# Reading a PUA-domain surface through a three-helix binder

The target is a PUA domain-containing protein from a Mycobacterium species, and the stretch shown may be only one domain of it. PUA domains are best known from proteins that act on RNA.

Target sequence: MRYAAEAAGSLTLDEGAVRAVVAQRRSLLAAGITTISGRFYAGDVVELRGPDATMVARGVVAYDATELATMMGRSTTDLPGELRRPAVHADDLVAVQPAK

The binder is a minibinder of 86 residues, built from helices.

Starting design: SLELEKREKAERIILAIEIYLQKASERAINASKKNLKKLKAALQDLIKVAGEENYYVVEFKKLIPEYKAKLEEKIAEYEAKKAANQ

Structure prediction before any mutation:
């Protein structure tokens, strides 16, 4: 029997970030995050949710939850250089497949 | 408990590998390789605490050859795409 694992937490995205991640297949930037839930570390898997709380993707975060909390909502140019990587790289996420 | 902590660390690595193995990009392939090494190390840590016959040690060890096979598929897919672009 395969073992099922739970995601370590979730990130709520604004509408623009959902479009960027899902439709445009781009990386998630901290500026697009509105809420952080759970305790996680860099390299953990989190759920990415739209403003209506629907899961739109899963991805591997580049930062600890505490680091990301200091970054969220801020433009990349307003962050120190070591914090300018995306919150979730485009190659490190998978969009949820649409239901038929 | 220490056993639960070591098990949960392995579980988080497993979940990440399953995301990376859905992609045939150079970045995802490299991340899969790195995380397979991390999984083997995490399993050794779990073995030290729980023993080689522990249920989770046995089950997680079975995943390694499966992940290696899937990774080989993704490497072949990547190499085919790269050749087609030349």
């Amino acid at each position: 029997m395969r073992y099922a694992a739970e995601a370590a937490g979730s990130l709520t995205l604004d509408e623009g970030a959902v479009r960027a991640v899902v439709a445009q297949r781009r990386s998630l930037l901290a500026a697009g995050i509105t809420t952080i839930s759970g305790r996680f570390y860099a390299g953990d898997v989190v759920e990415l949710r739209g403003p209506d709380a629907t899961m739109v993707a899963r991805g591997v975060v580049a930062y600890d939850a505490t680091e990301l909390a200091t970054m969220m909502g801020r433009s990349t140019t307003d962050l120190p250089g070591e914090l300018r990587r995306p919150a979730v790289h485009a190659d490190d996420l998978v969009a949820v497949q649409p239901a038929k | 408990s220490l056993e639960l902590e070591k098990r949960e660390k392995a579980e988080r690595i497993i979940l990440a590998i399953e995301i990376y193995l859905q992609k045939a990009s150079e970045r995802a392939i490299n991340a899969s390789k790195k995380n397979l090494k991390k999984l083997k190390a995490a399993l050794q840590d779990l073995i030290k605490v729980a023993g080689e016959e522990n249920y989770y040690v046995v089950e997680f060890k079975k995943l390694i050859p499966e992940y290696k096979a899937k990774l080989e598929e993704k490497i072949a897919e990547y190499e085919a795409k790269k050749a087609a672009n030349q």

The site is a mixed surface. Target strands supply G43, D44, V45, R58, G59, V60, L93 and V94, while loops supply M1, R2, Y3, A5, A8, H89, A90, D91 and D92. So there are greasy valines and a leucine, a cluster of acids, and a tail carrying an arginine and a tyrosine. The starting design has no pose the model is sure of.

Every structure and every outcome here was computed, not measured in a lab. Each step alters the working design, meaning the best one so far, and is compared with it.

## 1. R27K

Is the R27K variant, a swap on the binder's helix 2, predicted to strengthen or weaken binding to the target?

Prediction: to weaken it. The starting design remains the working design.

Both residues are positively charged, so the swap is mild on paper. Neither version gives a pose that can be trusted, so there are no contacts at position 27 to compare, and the result goes unexplained.

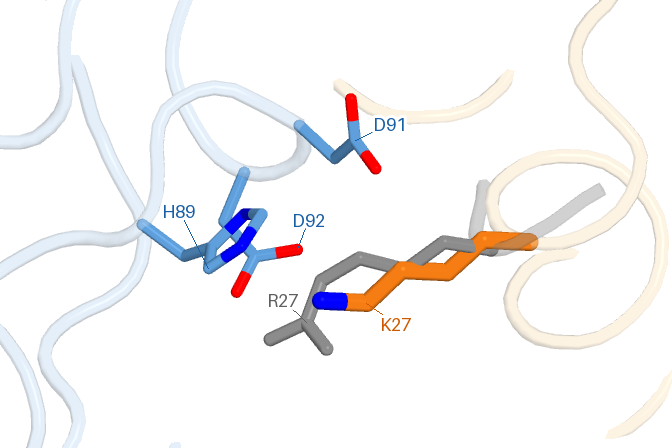
Close-up of R27K, with the old side chain gray, the new one orange and target residues H89, D91 and D92 blue. Here and below, any dashes link polar atoms that lie close in one sampled model; some don't hold up in repeat predictions, and the text doesn't count them.

## 2. L15A/I19L

Would the L15A/I19L variant, with two swaps on the binder's helix 1, be a stronger or a weaker candidate for binding the target?

Prediction: stronger, it seems. Both swaps are carried forward.

The model now settles on a pose. The binder's A15 sits against the target's V45, and L19 reaches across V45, R58, G59, V60, D92 and V94. A nonpolar leucine plausibly suits the valines here. The two swaps arrived together, though, so the gain can't be divided between them.

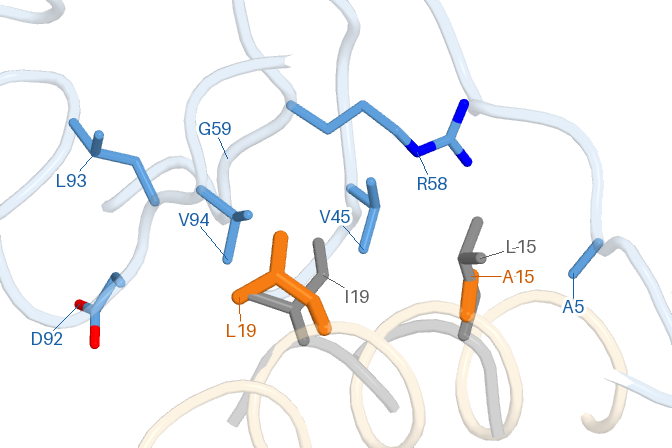
Close-up of L15A/I19L with target residues A5, V45, R58, G59, D92, L93 and V94.

## 3. Y20K/L63D

Tighter or looser binding after Y20K/L63D, one swap on the binder's helix 1 and one on helix 3?

Prediction: much looser. The working design keeps Y20 and L63.

Before the change, Y20 lies against the target's V60 and D92 and hydrogen-bonds to D92, while L63 rests on the target's Y3. Afterwards the model has no reliable pose. Both swaps put a charge where an uncharged side chain had nonpolar contacts, which may be the trouble, but this step can't say which one matters more.

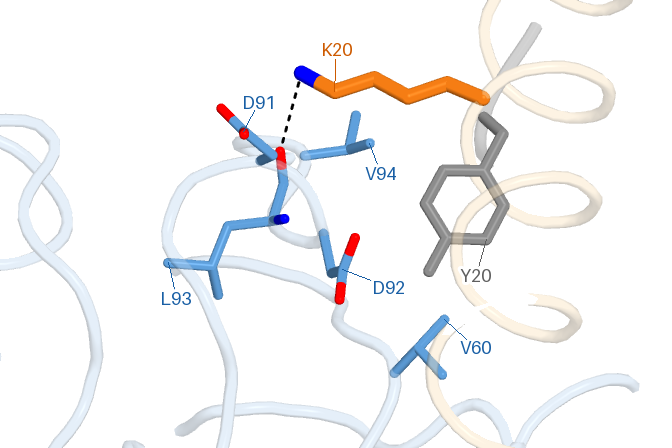
Close-up of Y20K/L63D at position 20, with target residues V60, D91, D92, L93 and V94.

## 4. K70L

Characterise the binding outcome of K70L, on the binder's helix 3.

Prediction: improved binding. L70 joins the working design.

Position 70 has no lasting contact with the target before or after. The visible difference is on helix 1, where the binder's E18 now sits against the target's R2 and Y3 and hydrogen-bonds to the backbone of Y3. How a swap at 70 would bring that about is not something the contacts reveal.

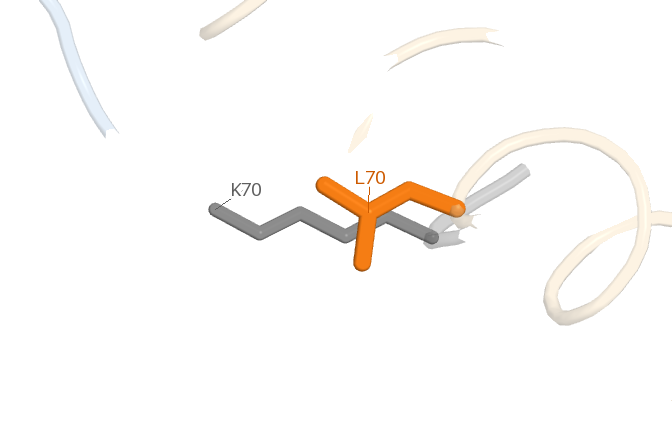
Close-up of K70L, where no target residue is close enough to be drawn.

## 5. A16G

What impact does A16G, on the binder's helix 1, have on the binding strength of this binder?

Prediction: binding strength decreases. A16 stays.

A16 makes only light contact with the target's G43 and V45, and G16 keeps just a trace of the V45 contact. Elsewhere the picture is mixed: the binder's R12 gains contact with D44 and L63 with R2, while K23 loses its contact with D91 and R27 its contact with H89. Glycine has no side chain beyond a hydrogen, which probably explains the thinner local contact.

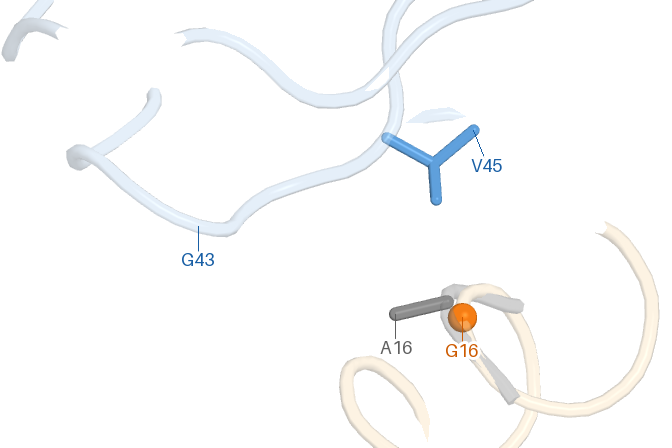
Close-up of A16G with target residues G43 and V45.

## 6. K23H

Is the K23H variant, in the loop after the binder's helix 1, predicted to strengthen or weaken binding to the target?

Prediction: to weaken it severely. K23 stays.

K23 lies against the target's D91 and V94, and its side chain hydrogen-bonds to the backbone of L93. H23 keeps the hydrogen bond and the V94 contact but loses D91. Lysine is reliably positive and histidine mostly is not, so a weaker attraction to the acid is a reasonable guess. Still, that one lost contact looks small beside so large a predicted drop.

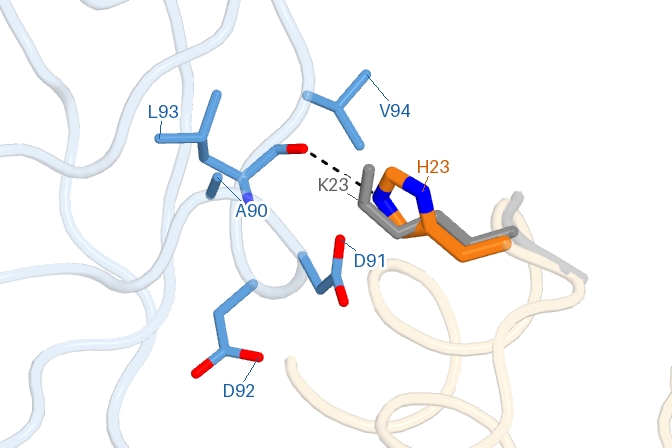
Close-up of K23H with target residues A90, D91, D92, L93 and V94.

## 7. K23Q

Would the K23Q variant, at the same loop position, be a stronger or a weaker candidate for binding the target?

Prediction: weaker, it seems. Lysine holds its place again.

Q23 loses the hydrogen bond to the backbone of L93 and only grazes D91 and V94. Glutamine is polar but neutral, so it too gives up lysine's charge beside D91. Oddly, Q23 keeps less contact than H23 yet is predicted to fall less far, so the contacts alone do not account for the sizes of the two drops.

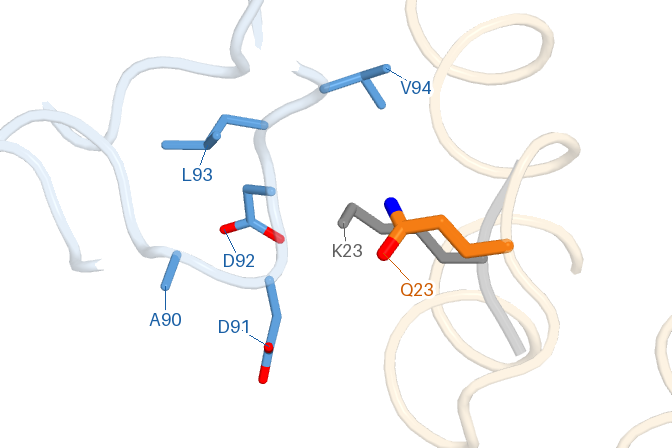
Close-up of K23Q with target residues A90, D91, D92, L93 and V94.

## 8. R27H

Tighter or looser binding after R27H, on the binder's helix 2?

Prediction: much looser. R27 is retained.

With a pose to look at, the role of R27 is visible: it sits against the target's H89 and D91 and forms a salt bridge with D92. With H27 the confident pose is gone. The likely reason is the loss of a dependable positive charge facing two acids. Step 1 suggests charge may not be the whole story, since lysine also ranked lower there, though without a pose to explain it.

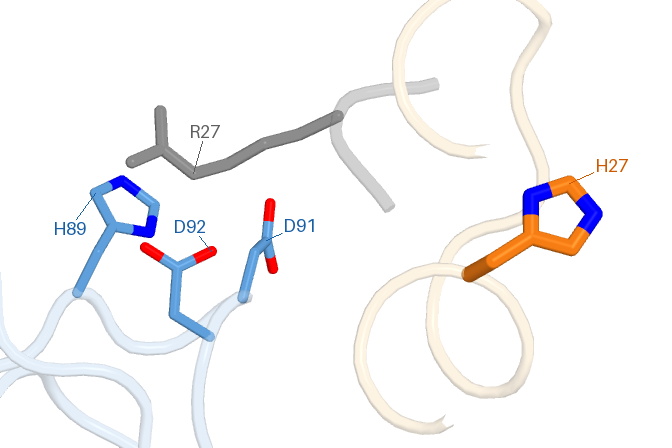
Close-up of R27H, laid onto the earlier design's pose, with target residues H89, D91 and D92.

## 9. R12N

Characterise the binding outcome of R12N, on the binder's helix 1.

Prediction: impaired binding. R12 stays in the working design.

R12 forms a salt bridge with the target's D44. N12 still touches D44, but asparagine is neutral and cannot form that bridge, which is the simplest explanation. Farther away, the binder's L63 picks up R2, while K23 loses contact with D91 and R27 with H89.

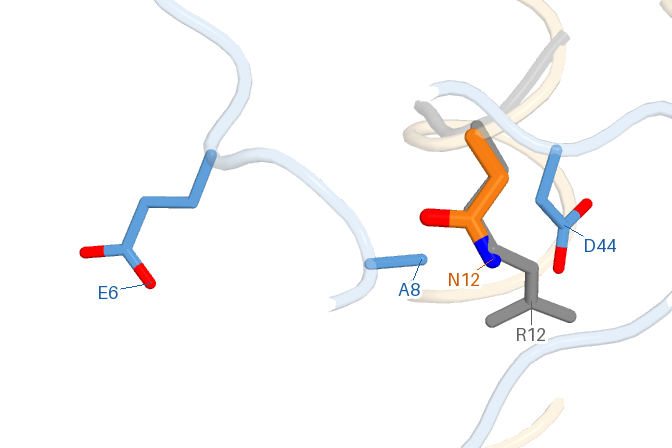
Close-up of R12N with target residues E6, A8 and D44.

## 10. A16V/L19R

What impact does A16V/L19R, a pair of swaps on the binder's helix 1, have on the binding strength of this binder?

Prediction: binding strength decreases sharply. Neither swap is kept.

The working design has A16 lightly touching the target's G43 and V45, and L19 spread over V45, R58, G59, V60 and V94. With both swaps in place, no trustworthy pose remains. A charged arginine among valines and next to the target's own R58 looks ill-suited, but the bulkier V16 came with it, so the blame stays shared.

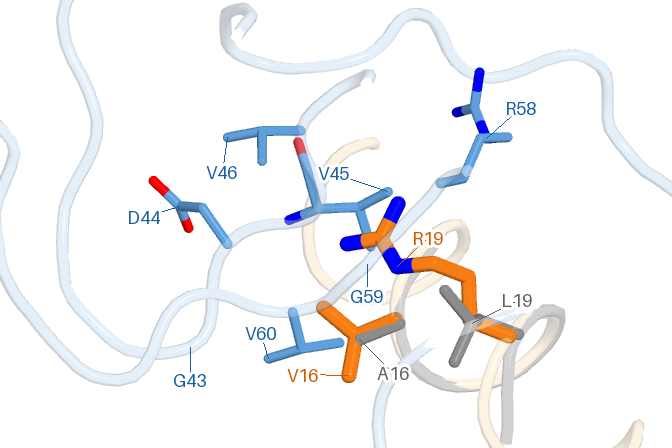
Close-up of A16V/L19R, laid onto the earlier design's pose, with target residues G43, D44, V45, V46, R58, G59 and V60.

## 11. L19A

Is the L19A variant, a single swap on the binder's helix 1, predicted to strengthen or weaken binding to the target?

Prediction: to weaken it severely. L19 stays.

This time position 19 changes alone. Alanine is nonpolar like leucine but much smaller, and the model no longer finds a pose it trusts. The inference is that nonpolar character is not enough here: the side chain also needs the size to cover the target's V45, V60 and V94.

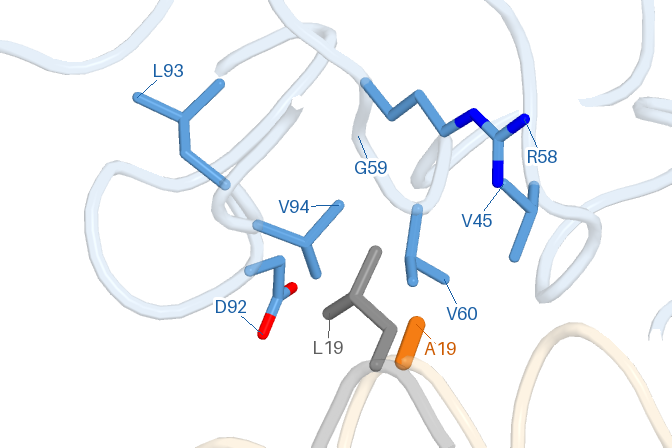
Close-up of L19A with target residues V45, R58, G59, V60, D92, L93 and V94.

## 12. E18V/K23W

Would the E18V/K23W variant, with one swap on the binder's helix 1 and one in the loop that follows, be a stronger or a weaker candidate for binding the target?

Prediction: far weaker, it seems. E18 and K23 both remain.

E18 sits against the target's R2 and Y3 and hydrogen-bonds to the backbone of Y3. K23 does a similar job at D91, V94 and the backbone of L93. The variant has no dependable pose. Both replacements are uncharged, and valine cannot make a side-chain hydrogen bond at all, so lost polar contacts are a plausible cause. The split between the two is unknown.

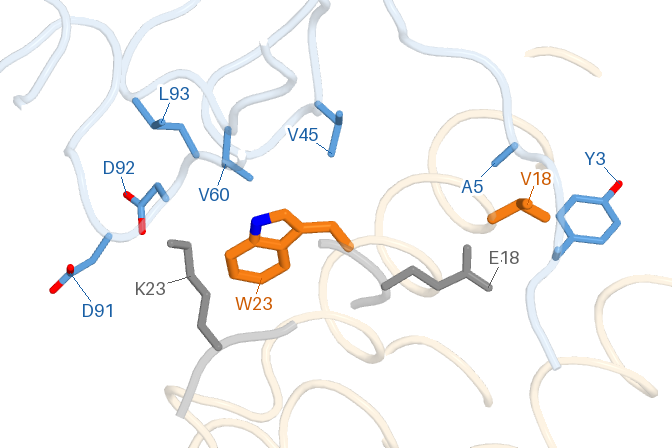
Close-up of E18V/K23W, laid onto the earlier design's pose, with target residues Y3, A5, V45, V60, D91, D92 and L93.

## 13. L63V

Tighter or looser binding after L63V, on the binder's helix 3?

Prediction: looser. L63 is kept.

L63 rests on the target's Y3, and V63 hardly reaches it. Both side chains are nonpolar, but valine is shorter, so the likely loss is coverage of the tyrosine.

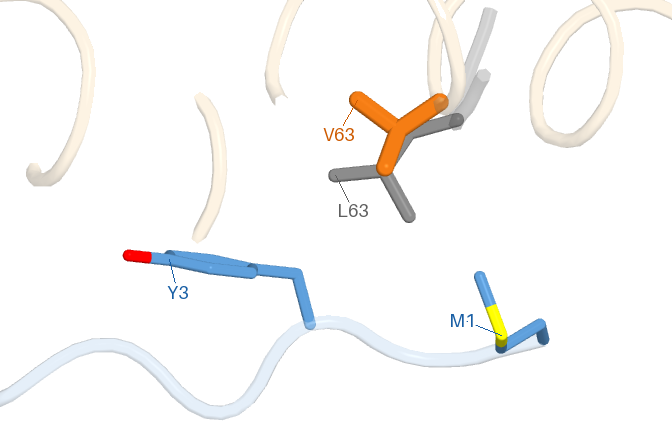
Close-up of L63V with target residues M1 and Y3.

## 14. E59W

Characterise the binding outcome of E59W, on the binder's helix 3.

Prediction: improved binding. W59 joins the working design.

E59 has no lasting contact with the target. W59 lies against the target's Y3, and the neighboring L63 now touches R2 as well. A large aromatic side chain plausibly suits a tyrosine better than a charged glutamate does.

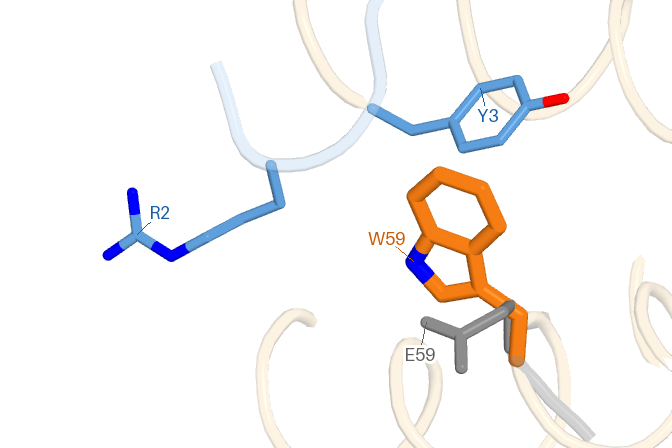
Close-up of E59W with target residues R2 and Y3.

## 15. E18R

What impact does E18R, on the binder's helix 1, have on the binding strength of this binder?

Prediction: binding strength decreases sharply. E18 stays.

In the current working design, E18 touches the target's M1, R2 and Y3, and its side chain hydrogen-bonds to the backbone of R2 and Y3. R18 merely grazes M1. The binder's I14 also loses Y3, and L63 loses both R2 and Y3. Swapping a negative charge for a positive one beside the target's R2 probably causes repulsion.

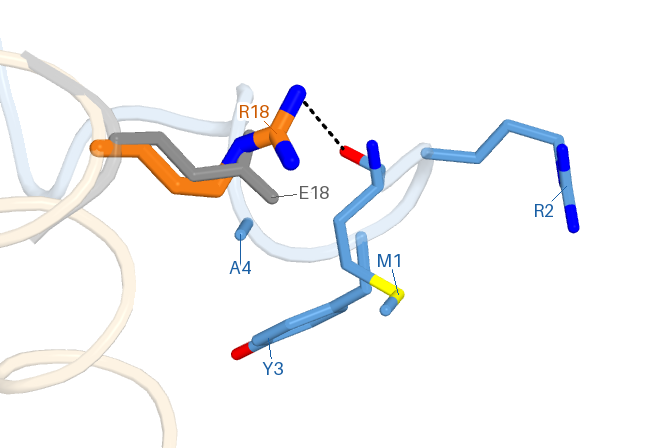
Close-up of E18R with target residues M1, R2, Y3 and A4.

## 16. Y20R

Is the Y20R variant, on the binder's helix 1, predicted to strengthen or weaken binding to the target?

Prediction: to weaken it severely. Y20 stays.

Some of the new contacts look attractive. R20 forms a salt bridge with the target's D92 and hydrogen-bonds to the backbone of D91, while the binder's K34 and K38 form salt bridges with D91 and D92. Against that, the contact with V60 disappears, and E18 loses its contact with R2 and its hydrogen bonds to the backbone of R2 and Y3. Perhaps the added charge pairs don't repay those losses.

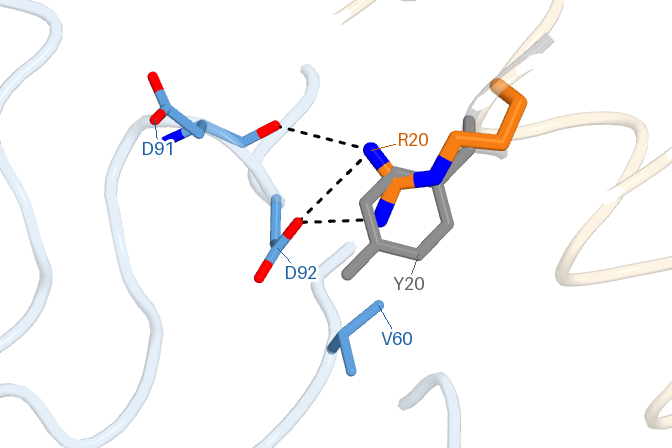
Close-up of Y20R with target residues V60, D91 and D92.

## 17. R27Y

Would the R27Y variant, on the binder's helix 2, be a stronger or a weaker candidate for binding the target?

Prediction: far weaker, it seems. R27 is retained.

In the working design, R27 still sits against the target's H89 and D91 and bridges to D92. Tyrosine is large and can hydrogen-bond, but it carries no positive charge to offer those acids, which may be why the pose is no longer one to rely on.

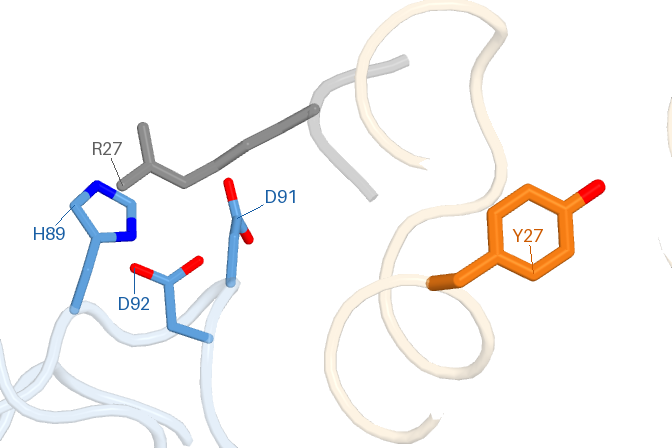
Close-up of R27Y, laid onto the earlier design's pose, with target residues H89, D91 and D92.

## 18. R27H, with W59 in place

Tighter or looser binding after R27H, the swap from step 8 now made in a working design that carries W59?

Prediction: much looser. R27 stays.

As in step 8, the confident pose is lost, along with any view of the contacts to H89, D91 and D92. The added tryptophan on helix 3 does not rescue the swap, and the missing dependable charge remains the likeliest reason.

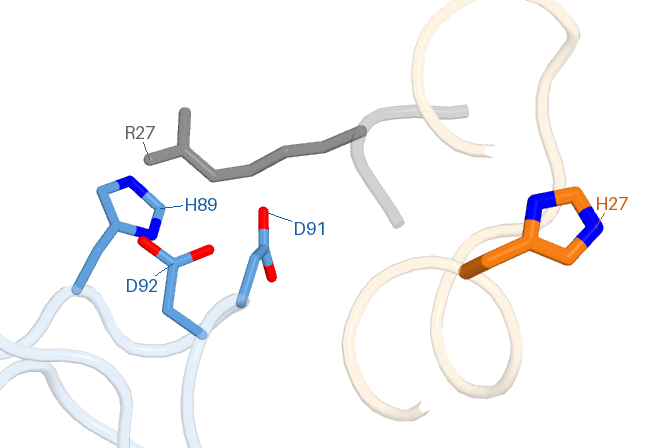
Close-up of R27H, laid onto the earlier design's pose, with target residues H89, D91 and D92.

## The final design

The best design is the one from step 14, carrying L15A, I19L, E59W and K70L. It is predicted to bind far better than the starting design, and its modelled interface is confident.

Final design: SLELEKREKAERIIAAIELYLQKASERAINASKKNLKKLKAALQDLIKVAGEENYYVVWFKKLIPEYKALLEEKIAEYEAKKAANQ

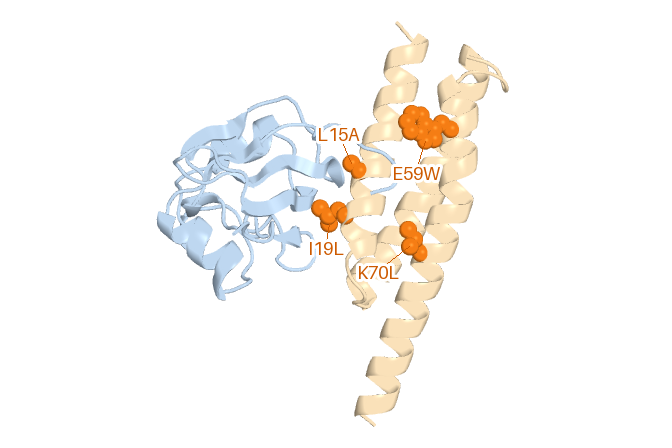
The whole final complex, with the target pale blue, the binder pale orange and the side chains that differ from the start shown as orange spheres.

## What this target wants from a binder

The predictions favor a binder whose first helix does most of the work. Position 19 wants a leucine: alanine alone is predicted to be far worse, and arginine fails in a pair. Position 20 wants tyrosine, which combines a ring against V60 with a hydrogen bond to D92. Arginine there ranks far lower despite its new salt bridges, and lysine did poorly alongside a second swap.

The target's acids favor positive partners in particular places: R12 for D44, K23 near D91, and R27 for D91 and D92. Neutral or mostly neutral replacements at these positions all ranked lower, though K23W was tested only in a pair. Lysine at 27 also ranked lower, but before there was a pose to interpret.

The target's tail asks for something different. Near R2 and Y3, the predictions favor a glutamate at 18, a leucine at 63 and a tryptophan at 59. Avoid a positive charge at 18 and a shortened side chain at 63.

Position 16 seems to prefer alanine to glycine, while valine there was tried only beside L19R. A15 came in with L19, so its own value is unknown, and the benefit of L70 has no explanation in the contacts. The broad lesson is to match each patch separately: nonpolar bulk over the valines, positive charge at the acids, and a glutamate plus greasy or aromatic cover at the tail.